The target is an ATPase from Gammaproteobacteria.

Target sequence: MVSAALSEPVQLARWWTREVQPADDCVRLDWSSHGWQVVLRIDEGADHRLVRWRCERSNMRDTAAWEGTVMRFDLISTSEGTRVEFVQSGYRDSPCLEACTQGWQYVLGSSLKRYVETGQGMPYPDMPDTRNLALG

Starting minibinder sequence: DSYEVHFIPLTNPNNPIIQFKIKKTGEDGKEEIRYGVTVIDDGKTKMDPKYFDTEEEQKKEIEKLKN

Folding the sequences together gives this model.
């Protein structure tokens, strides 16, 4: 189920980063070779068609640009599969915007897609592309 | 200023083309949208992101890539 892939810490570790652990009522994600850490509050809608992440803390890409942003996933069943519509709101003018956009393309468009289709994602640090496409 | 990144990935195993857009809302409420296309196949970037000022130009690139 795509909603579980977006909300369960064990599943996040299969496609986003392997370094995931609970942190009180949040989820902590690390990219330890970069010294990056993100803490998210994750809420799932009752019908499993909406997942929302609120970024409580972040030094992703050596900037606080993610802090306070909300990431919303709308999950739409189609005859061809599940369409994932993603929006991250609340960015300010940030030097990481282009890099974070490229990271999301890789993570959602490739790693998450592969994980939900085959059970095998490409989480940090398993990425086949070495251009430091950190996630998000 | 604020930014919204809109990304519409598809869970279709035969389509490696990623269509996305970036929406920026300025202080005057004006929206500026950049349209983008990239190709990622089996975890490898096959085409770096290419950006367009219009949806029409984006669709043209997508049609070109399908062939």

Every structure and outcome described here is a computational prediction, and nothing has been measured in a binding experiment.

The first design makes the substitution Thr45Ile in the binder's fourth strand, where threonine hydrogen-bonds to target Asp129. It comes out far ahead of the starting design in the prediction. Isoleucine trades that bond for contact with target Leu133, and the binder shifts, rearranging the backbone pairing of its first strand. The gain may reflect the new hydrophobic contact, the shift, or both. This design becomes the baseline, the best so far, on which further substitutions are made and judged.

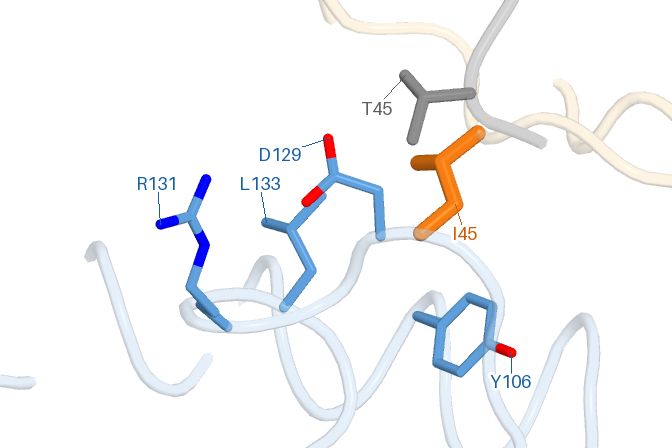
Thr45Ile is shown with the old side chain in gray, the new one in orange, and target Tyr106, Asp129, Arg131 and Leu133 in blue. The close-ups each come from a single predicted structure, whose polar contacts are dashed; some don't hold up in repeat predictions, and the text doesn't count them.

Pro9Phe changes a first-strand residue whose backbone hydrogen-bonds to target Lys113. The design scores above the baseline, and Phe9 is carried forward. The binder shifts again, with the backbone of Phe9 pairing with target Val84 and its ring lying against Val84, Leu108 and Lys113. Phenylalanine supplies both a backbone NH, which proline lacks, and a large nonpolar side chain, so it probably improves strand pairing and packing together.

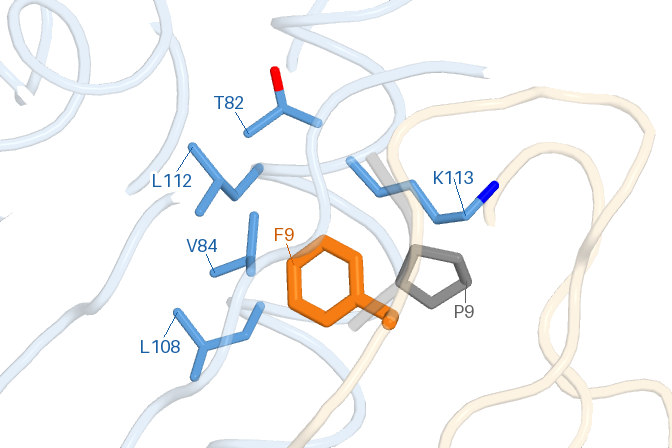
Pro9Phe is shown with target Thr82, Val84, Leu108, Leu112 and Lys113.

Asn12Met alters the loop after the first strand. Here asparagine hydrogen-bonds to the backbone of target Glu80, while its own backbone bonds to target Lys113 and Glu117. By the model, this design is less likely to bind, and it is set aside. Methionine keeps the bonds to Lys113 and Glu117 but merely rests against Glu80. A long, greasy side chain may be a poor match for these charged surroundings.

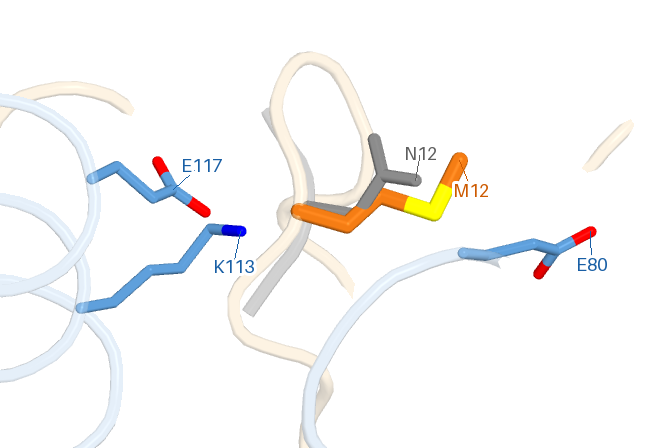
Asn12Met appears beside target Glu80, Lys113 and Glu117.

Phe7Pro replaces a first-strand residue that pairs with the backbone of target Phe86 and touches Phe86, Thr101, Trp104 and Gln105. The result falls far behind the baseline in the prediction. Proline retains a backbone bond and packing with Phe86 but loses the other contacts, all on the target's helix. It probably leaves nonpolar surface uncovered, and its constrained backbone is generally ill suited to a strand.

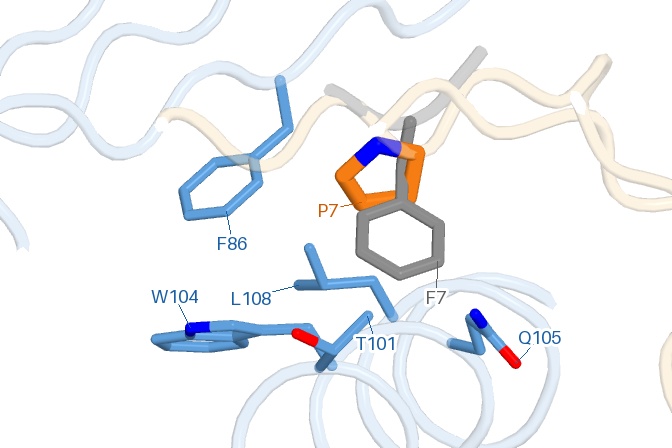
Phe7Pro is shown among target Phe86, Thr101, Trp104, Gln105 and Leu108.

Next door, His6Arg changes a residue that leans on target Val87. The design scores about level with the baseline, so histidine stays. Arginine makes the same contact and finds no partner for its charge, suggesting that this position has some freedom in its side chain.

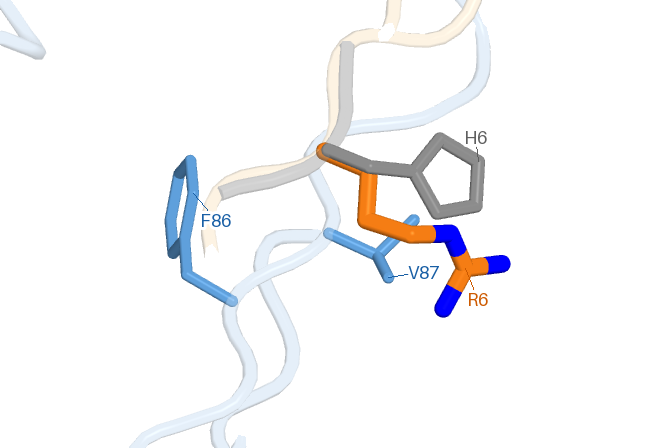
His6Arg is drawn with target Phe86 and Val87.

Glu4Asn shortens and neutralizes a first-strand side chain that rests against target Ser89. The prediction is essentially unchanged, and the baseline stands. Asparagine still touches Ser89, so the negative charge appears to contribute little.

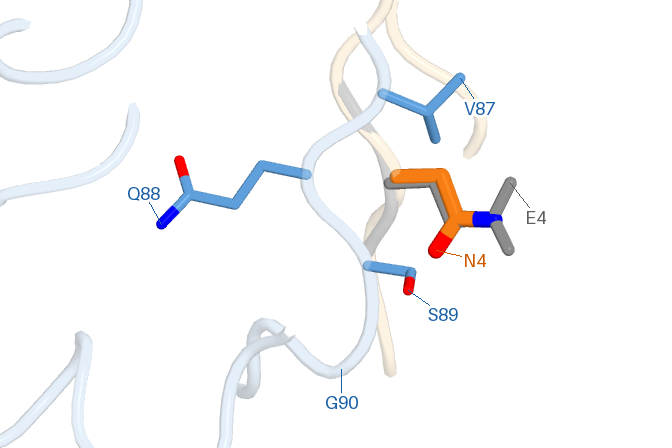
Glu4Asn appears alongside target Val87, Gln88, Ser89 and Gly90.

Pro9Phe placed a ring against target Val84, Leu108 and Lys113, and Phe9Glu now exchanges it for an acid. This design is expected to be a far weaker binder than the baseline. Glutamate keeps the pairing and packing with Val84 and hydrogen-bonds to the backbone of target Gly109, but no longer lies against Leu108 or Lys113. The new bond probably cannot repay the cost of putting a charge in a largely nonpolar site.

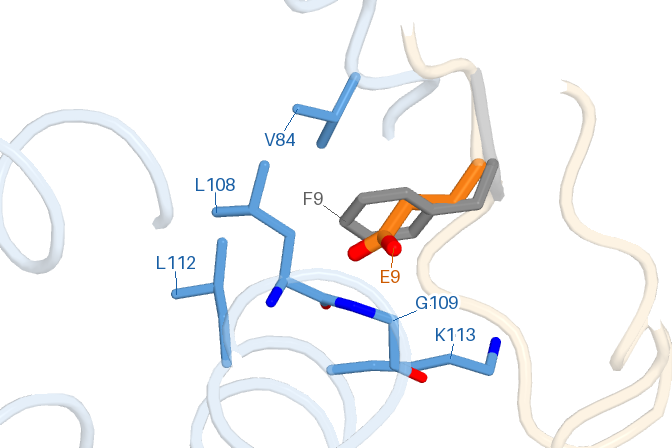
Phe9Glu is shown with target Val84, Leu108, Gly109, Leu112 and Lys113.

Phe7Val puts a smaller, branched side chain in place of the ring that touches target Phe86, Thr101, Trp104 and Gln105. It is superior by the score, and Val7 joins Ile45 and Phe9 in the baseline. Valine preserves the backbone pairing and contacts target Phe86, Trp104 and Leu108. Binder Phe9 now also reaches target Gly109 and Leu112, although contacts elsewhere with target Gln105 and Ser110 are lost. Valine favors strand geometry, and its compact shape may let the neighboring ring settle more closely against the helix.

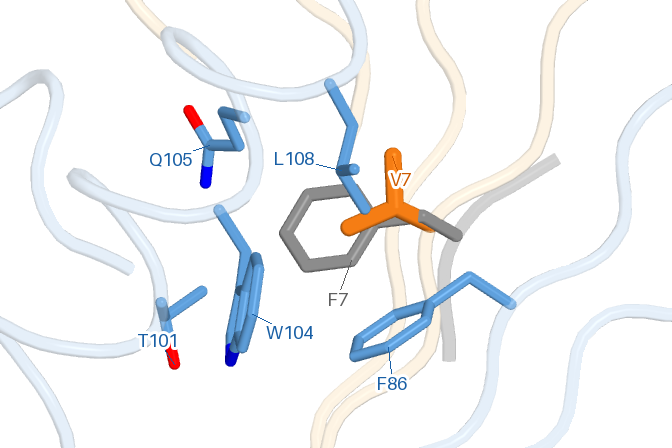
Phe7Val is drawn among target Phe86, Thr101, Trp104, Gln105 and Leu108.

Asn12Asp returns to the loop residue that hydrogen-bonds to the backbone of target Glu80. The design comes out roughly even with the new baseline and is not kept. Like methionine, aspartate loses that bond while retaining the backbone bonds to target Lys113 and Glu117. The Glu80 bond therefore seems dispensable, and a small, polar side chain may be what matters.

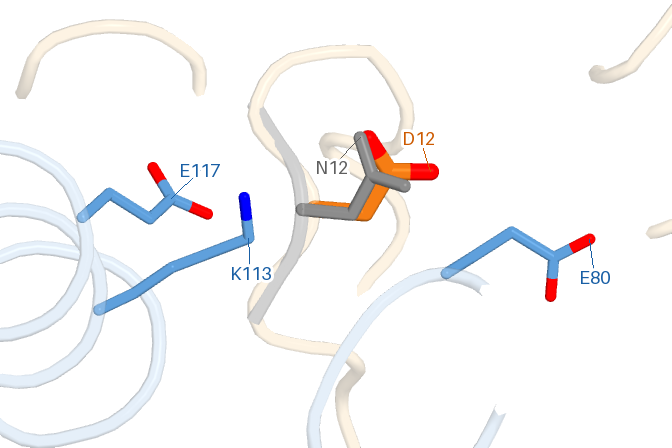
Asn12Asp is shown beside target Glu80, Lys113 and Glu117.

Val5Trp enlarges a first-strand residue that pairs with target Gln88 and touches Tyr91 and Thr101. By the model, binding is about as likely as before, so valine remains. Tryptophan keeps those interactions and also spreads over target Gln88, Leu97, Cys100 and Trp104. The contacts do not explain why this broader coverage brings no gain.

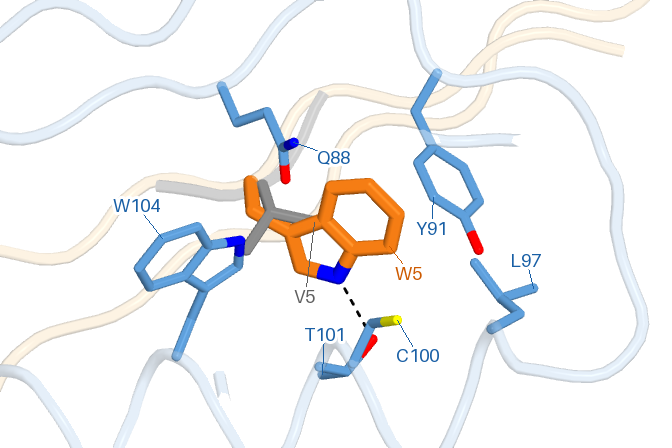
Val5Trp appears with target Gln88, Tyr91, Leu97, Cys100, Thr101 and Trp104.

Glu63Lys reverses a charge on the binder's helix, at a position with no lasting contact with the target. It scores about the same as the baseline and is not adopted. Lysine finds no consistent partner either, presumably because it lies too far from the interface.

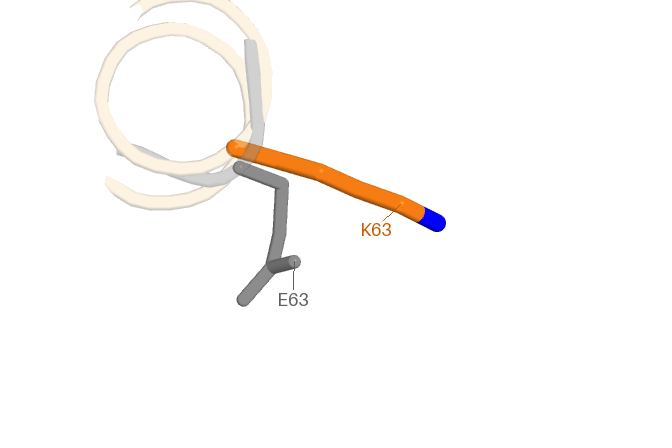
Glu63Lys is shown with no target residue near enough to be drawn.

Val7Lys introduces a long, charged side chain where valine sits against target Phe86, Trp104 and Leu108. The design is far inferior to the baseline by the score. Lysine touches target Phe86, Thr101, Trp104 and Gln105 and hydrogen-bonds to the Thr101 backbone, but loses Leu108, while binder Phe9 loses target Leu112. Phenylalanine reached the same residues from this position, so the likely extra burden is a partly buried charge with no acidic partner.

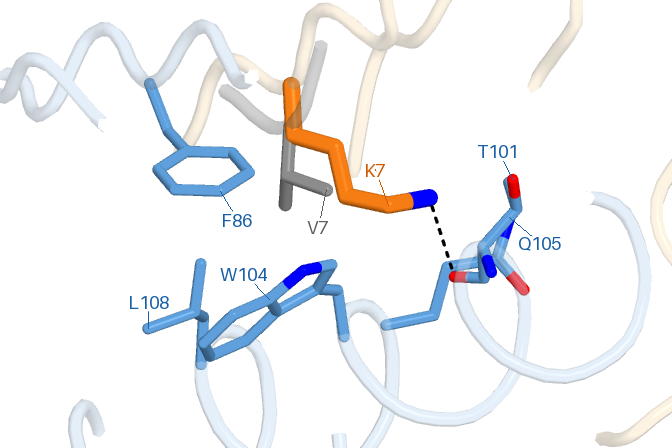
Val7Lys is shown among target Phe86, Thr101, Trp104, Gln105 and Leu108.

Ile8Leu moves the branch point of a first-strand side chain lying across target Arg83 and Glu85. Neither design comes out clearly ahead in the prediction, and isoleucine stays. Leucine touches the same residues, which suggests that the exact branching matters little here.

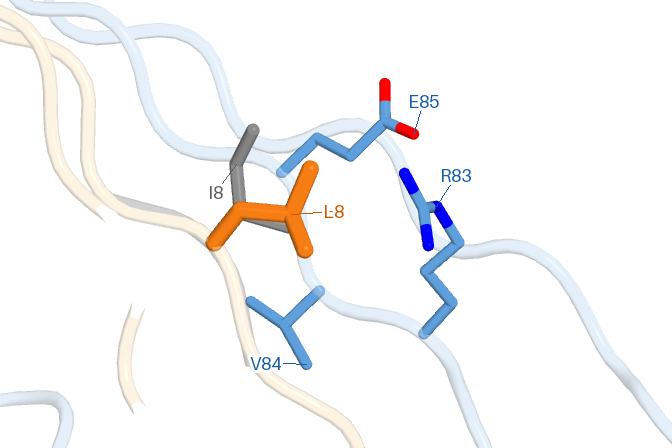
Ile8Leu is drawn with target Arg83, Val84 and Glu85.

Phe9Met puts a flexible chain in place of the ring that now contacts target Val84, Leu108, Gly109, Leu112 and Lys113. The design is expected to bind about as strongly as the baseline, which keeps Phe9. Methionine maintains the backbone pairing and all of that packing except with Gly109. The site appears to need hydrophobic bulk, whether aromatic or not.

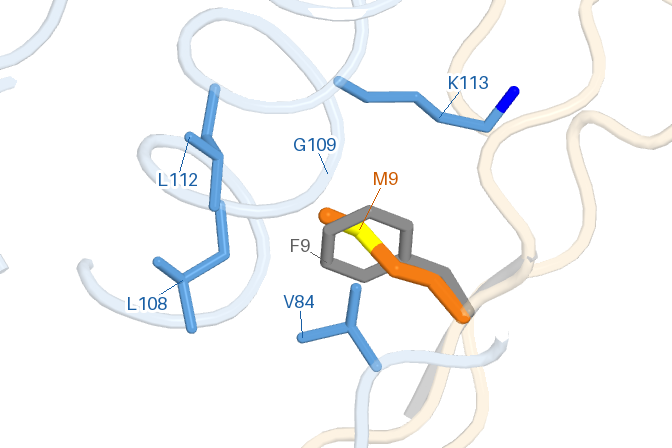
Phe9Met appears among target Val84, Leu108, Gly109, Leu112 and Lys113.

Phe9Ala trims the same side chain, which spans target Val84 and the helix from Leu108 to Lys113, to a methyl group. This design scores far below the baseline. Alanine still pairs with the Val84 backbone, but its side chain reaches none of those residues, and binder Leu10 and Thr11 lose their packing against target Thr82. Strand pairing alone seems unable to make up for leaving this site empty.

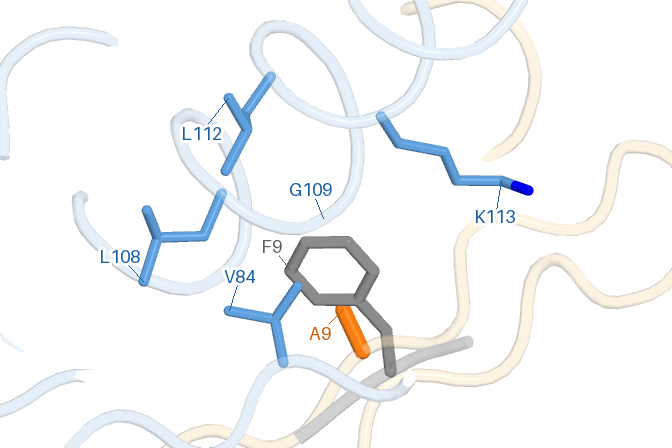
Phe9Ala is shown with target Val84, Leu108, Gly109, Leu112 and Lys113.

Glu4Gln removes the charge but keeps the length of a side chain that touches target Val87 and Ser89 in the current baseline. The prediction hardly moves, and glutamate is retained. Glutamine holds those contacts and adds a hydrogen bond to Ser89. Such a bond may gain little if it only replaces bonds to water, and the asparagine variant likewise points to a tolerant position.

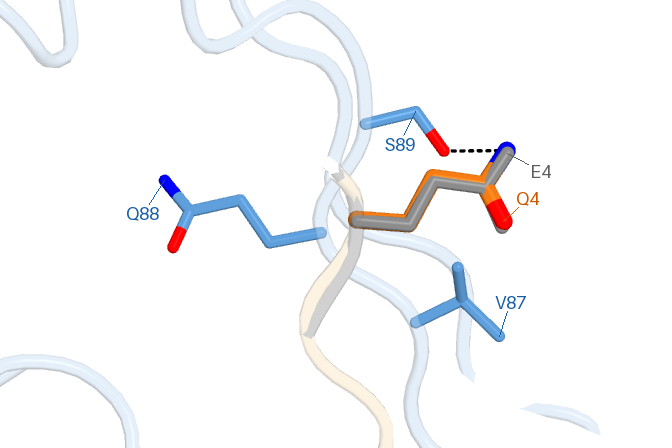
Glu4Gln is drawn beside target Val87, Gln88 and Ser89.

In the binder's second strand, Phe20Gln replaces a ring resting on target Gln105. By the score, the design is comparable to the baseline, and it is not carried forward. Glutamine hydrogen-bonds to Gln105 instead, and binder Ile22 loses touch with target Leu97. Because Gln105 offers both a packing surface and a polar amide, one kind of interaction may stand in for the other.

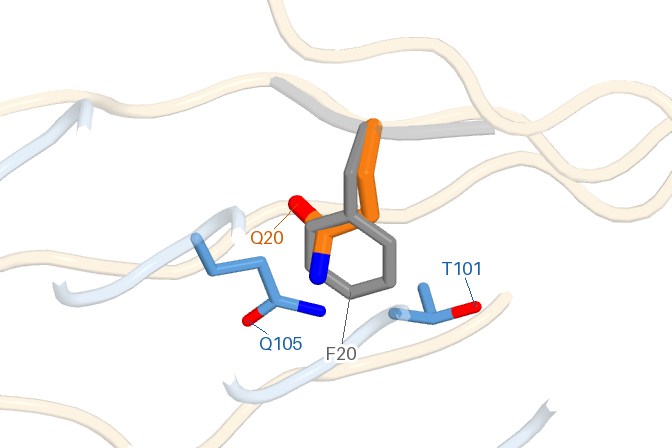
Phe20Gln appears with target Thr101 and Gln105.

Gln19Asp places an acid at a second-strand position that only grazes target Arg83. The model rates it about equally likely to bind, leaving the baseline as it is. Aspartate makes no persistent contact with the target and is probably too short to form a salt bridge with the arginine.

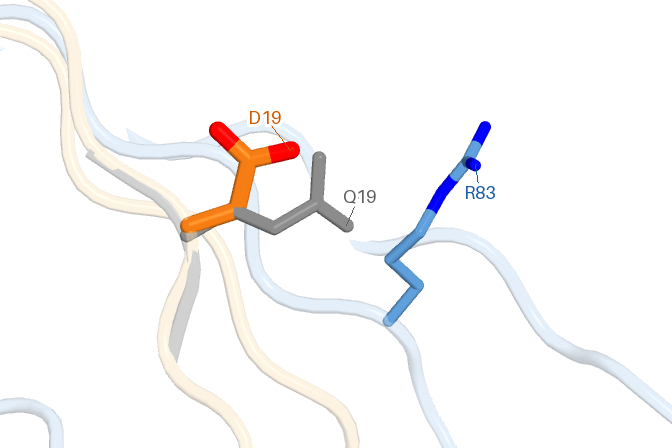
Gln19Asp is shown with target Arg83.

Tyr3Val changes a residue near the start of the first strand that pairs with the backbone of target Tyr91 and lies against Tyr91 and Leu97. It comes out about level with the baseline in the prediction, so tyrosine stays. Valine keeps these interactions and touches target Asp93, which also forms a salt bridge with binder Lys24, while binder Val7 loses target Leu108. The ring seems unnecessary, though gains and losses may also be cancelling.

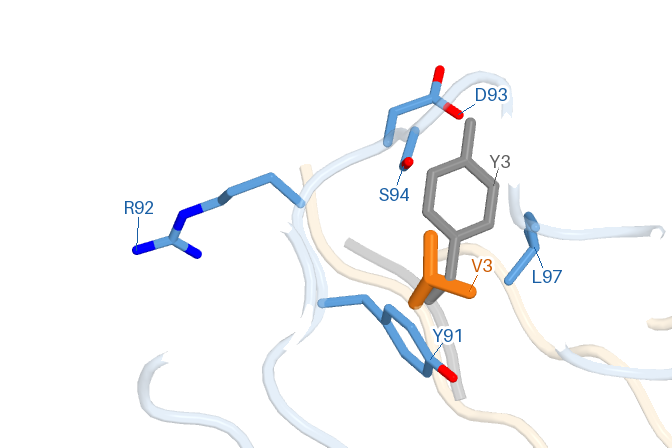
Tyr3Val is drawn with target Tyr91, Arg92, Asp93, Ser94 and Leu97.

The best design overall combines Phe7Val, Pro9Phe and Thr45Ile. It is expected to be a far stronger binder than the starting design, and its interface is predicted with confidence.

Final sequence: DSYEVHVIFLTNPNNPIIQFKIKKTGEDGKEEIRYGVTVIDDGKIKMDPKYFDTEEEQKKEIEKLKN

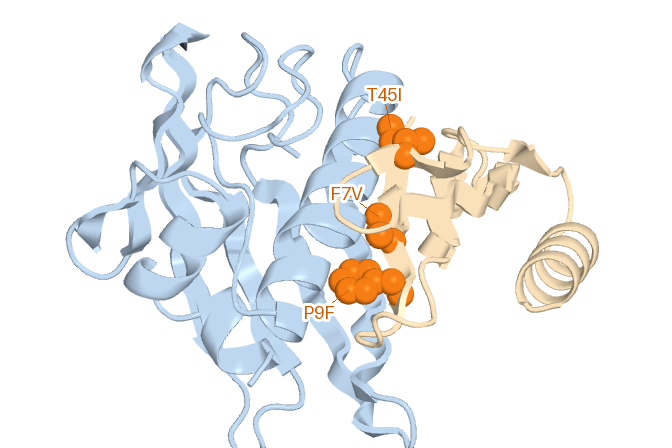
The whole final complex is shown with the target in pale blue, the binder in pale orange, and the side chains changed by Phe7Val, Pro9Phe and Thr45Ile as orange spheres.

The predictions favor a binder that lays a strand along the target's own, with binder positions 3, 5, 7, 9 and 11 pairing through their backbones with target Tyr91, Gln88, Phe86, Val84 and Thr82. Among the side chains tested along this stretch, those at 7 and 9 matter most, both reaching between the target's strand and helix. Position 7 does best with compact, nonpolar valine, less well with phenylalanine, and poorly with proline or lysine. Position 9 calls for a large hydrophobic residue such as phenylalanine or methionine, with proline, alanine and glutamate all disfavored.

Elsewhere on the binder, the predictions prefer isoleucine to threonine at position 45, near target Leu133, and a small polar residue to methionine at position 12. Positions 3, 4, 5, 6, 8, 19, 20 and 63 accept the substitutions tried without clear benefit, even when contacts are added. Above all, the modelled target favors an intact paired strand with well-fitted nonpolar side chains at binder positions 7 and 9, and no charge or proline at either.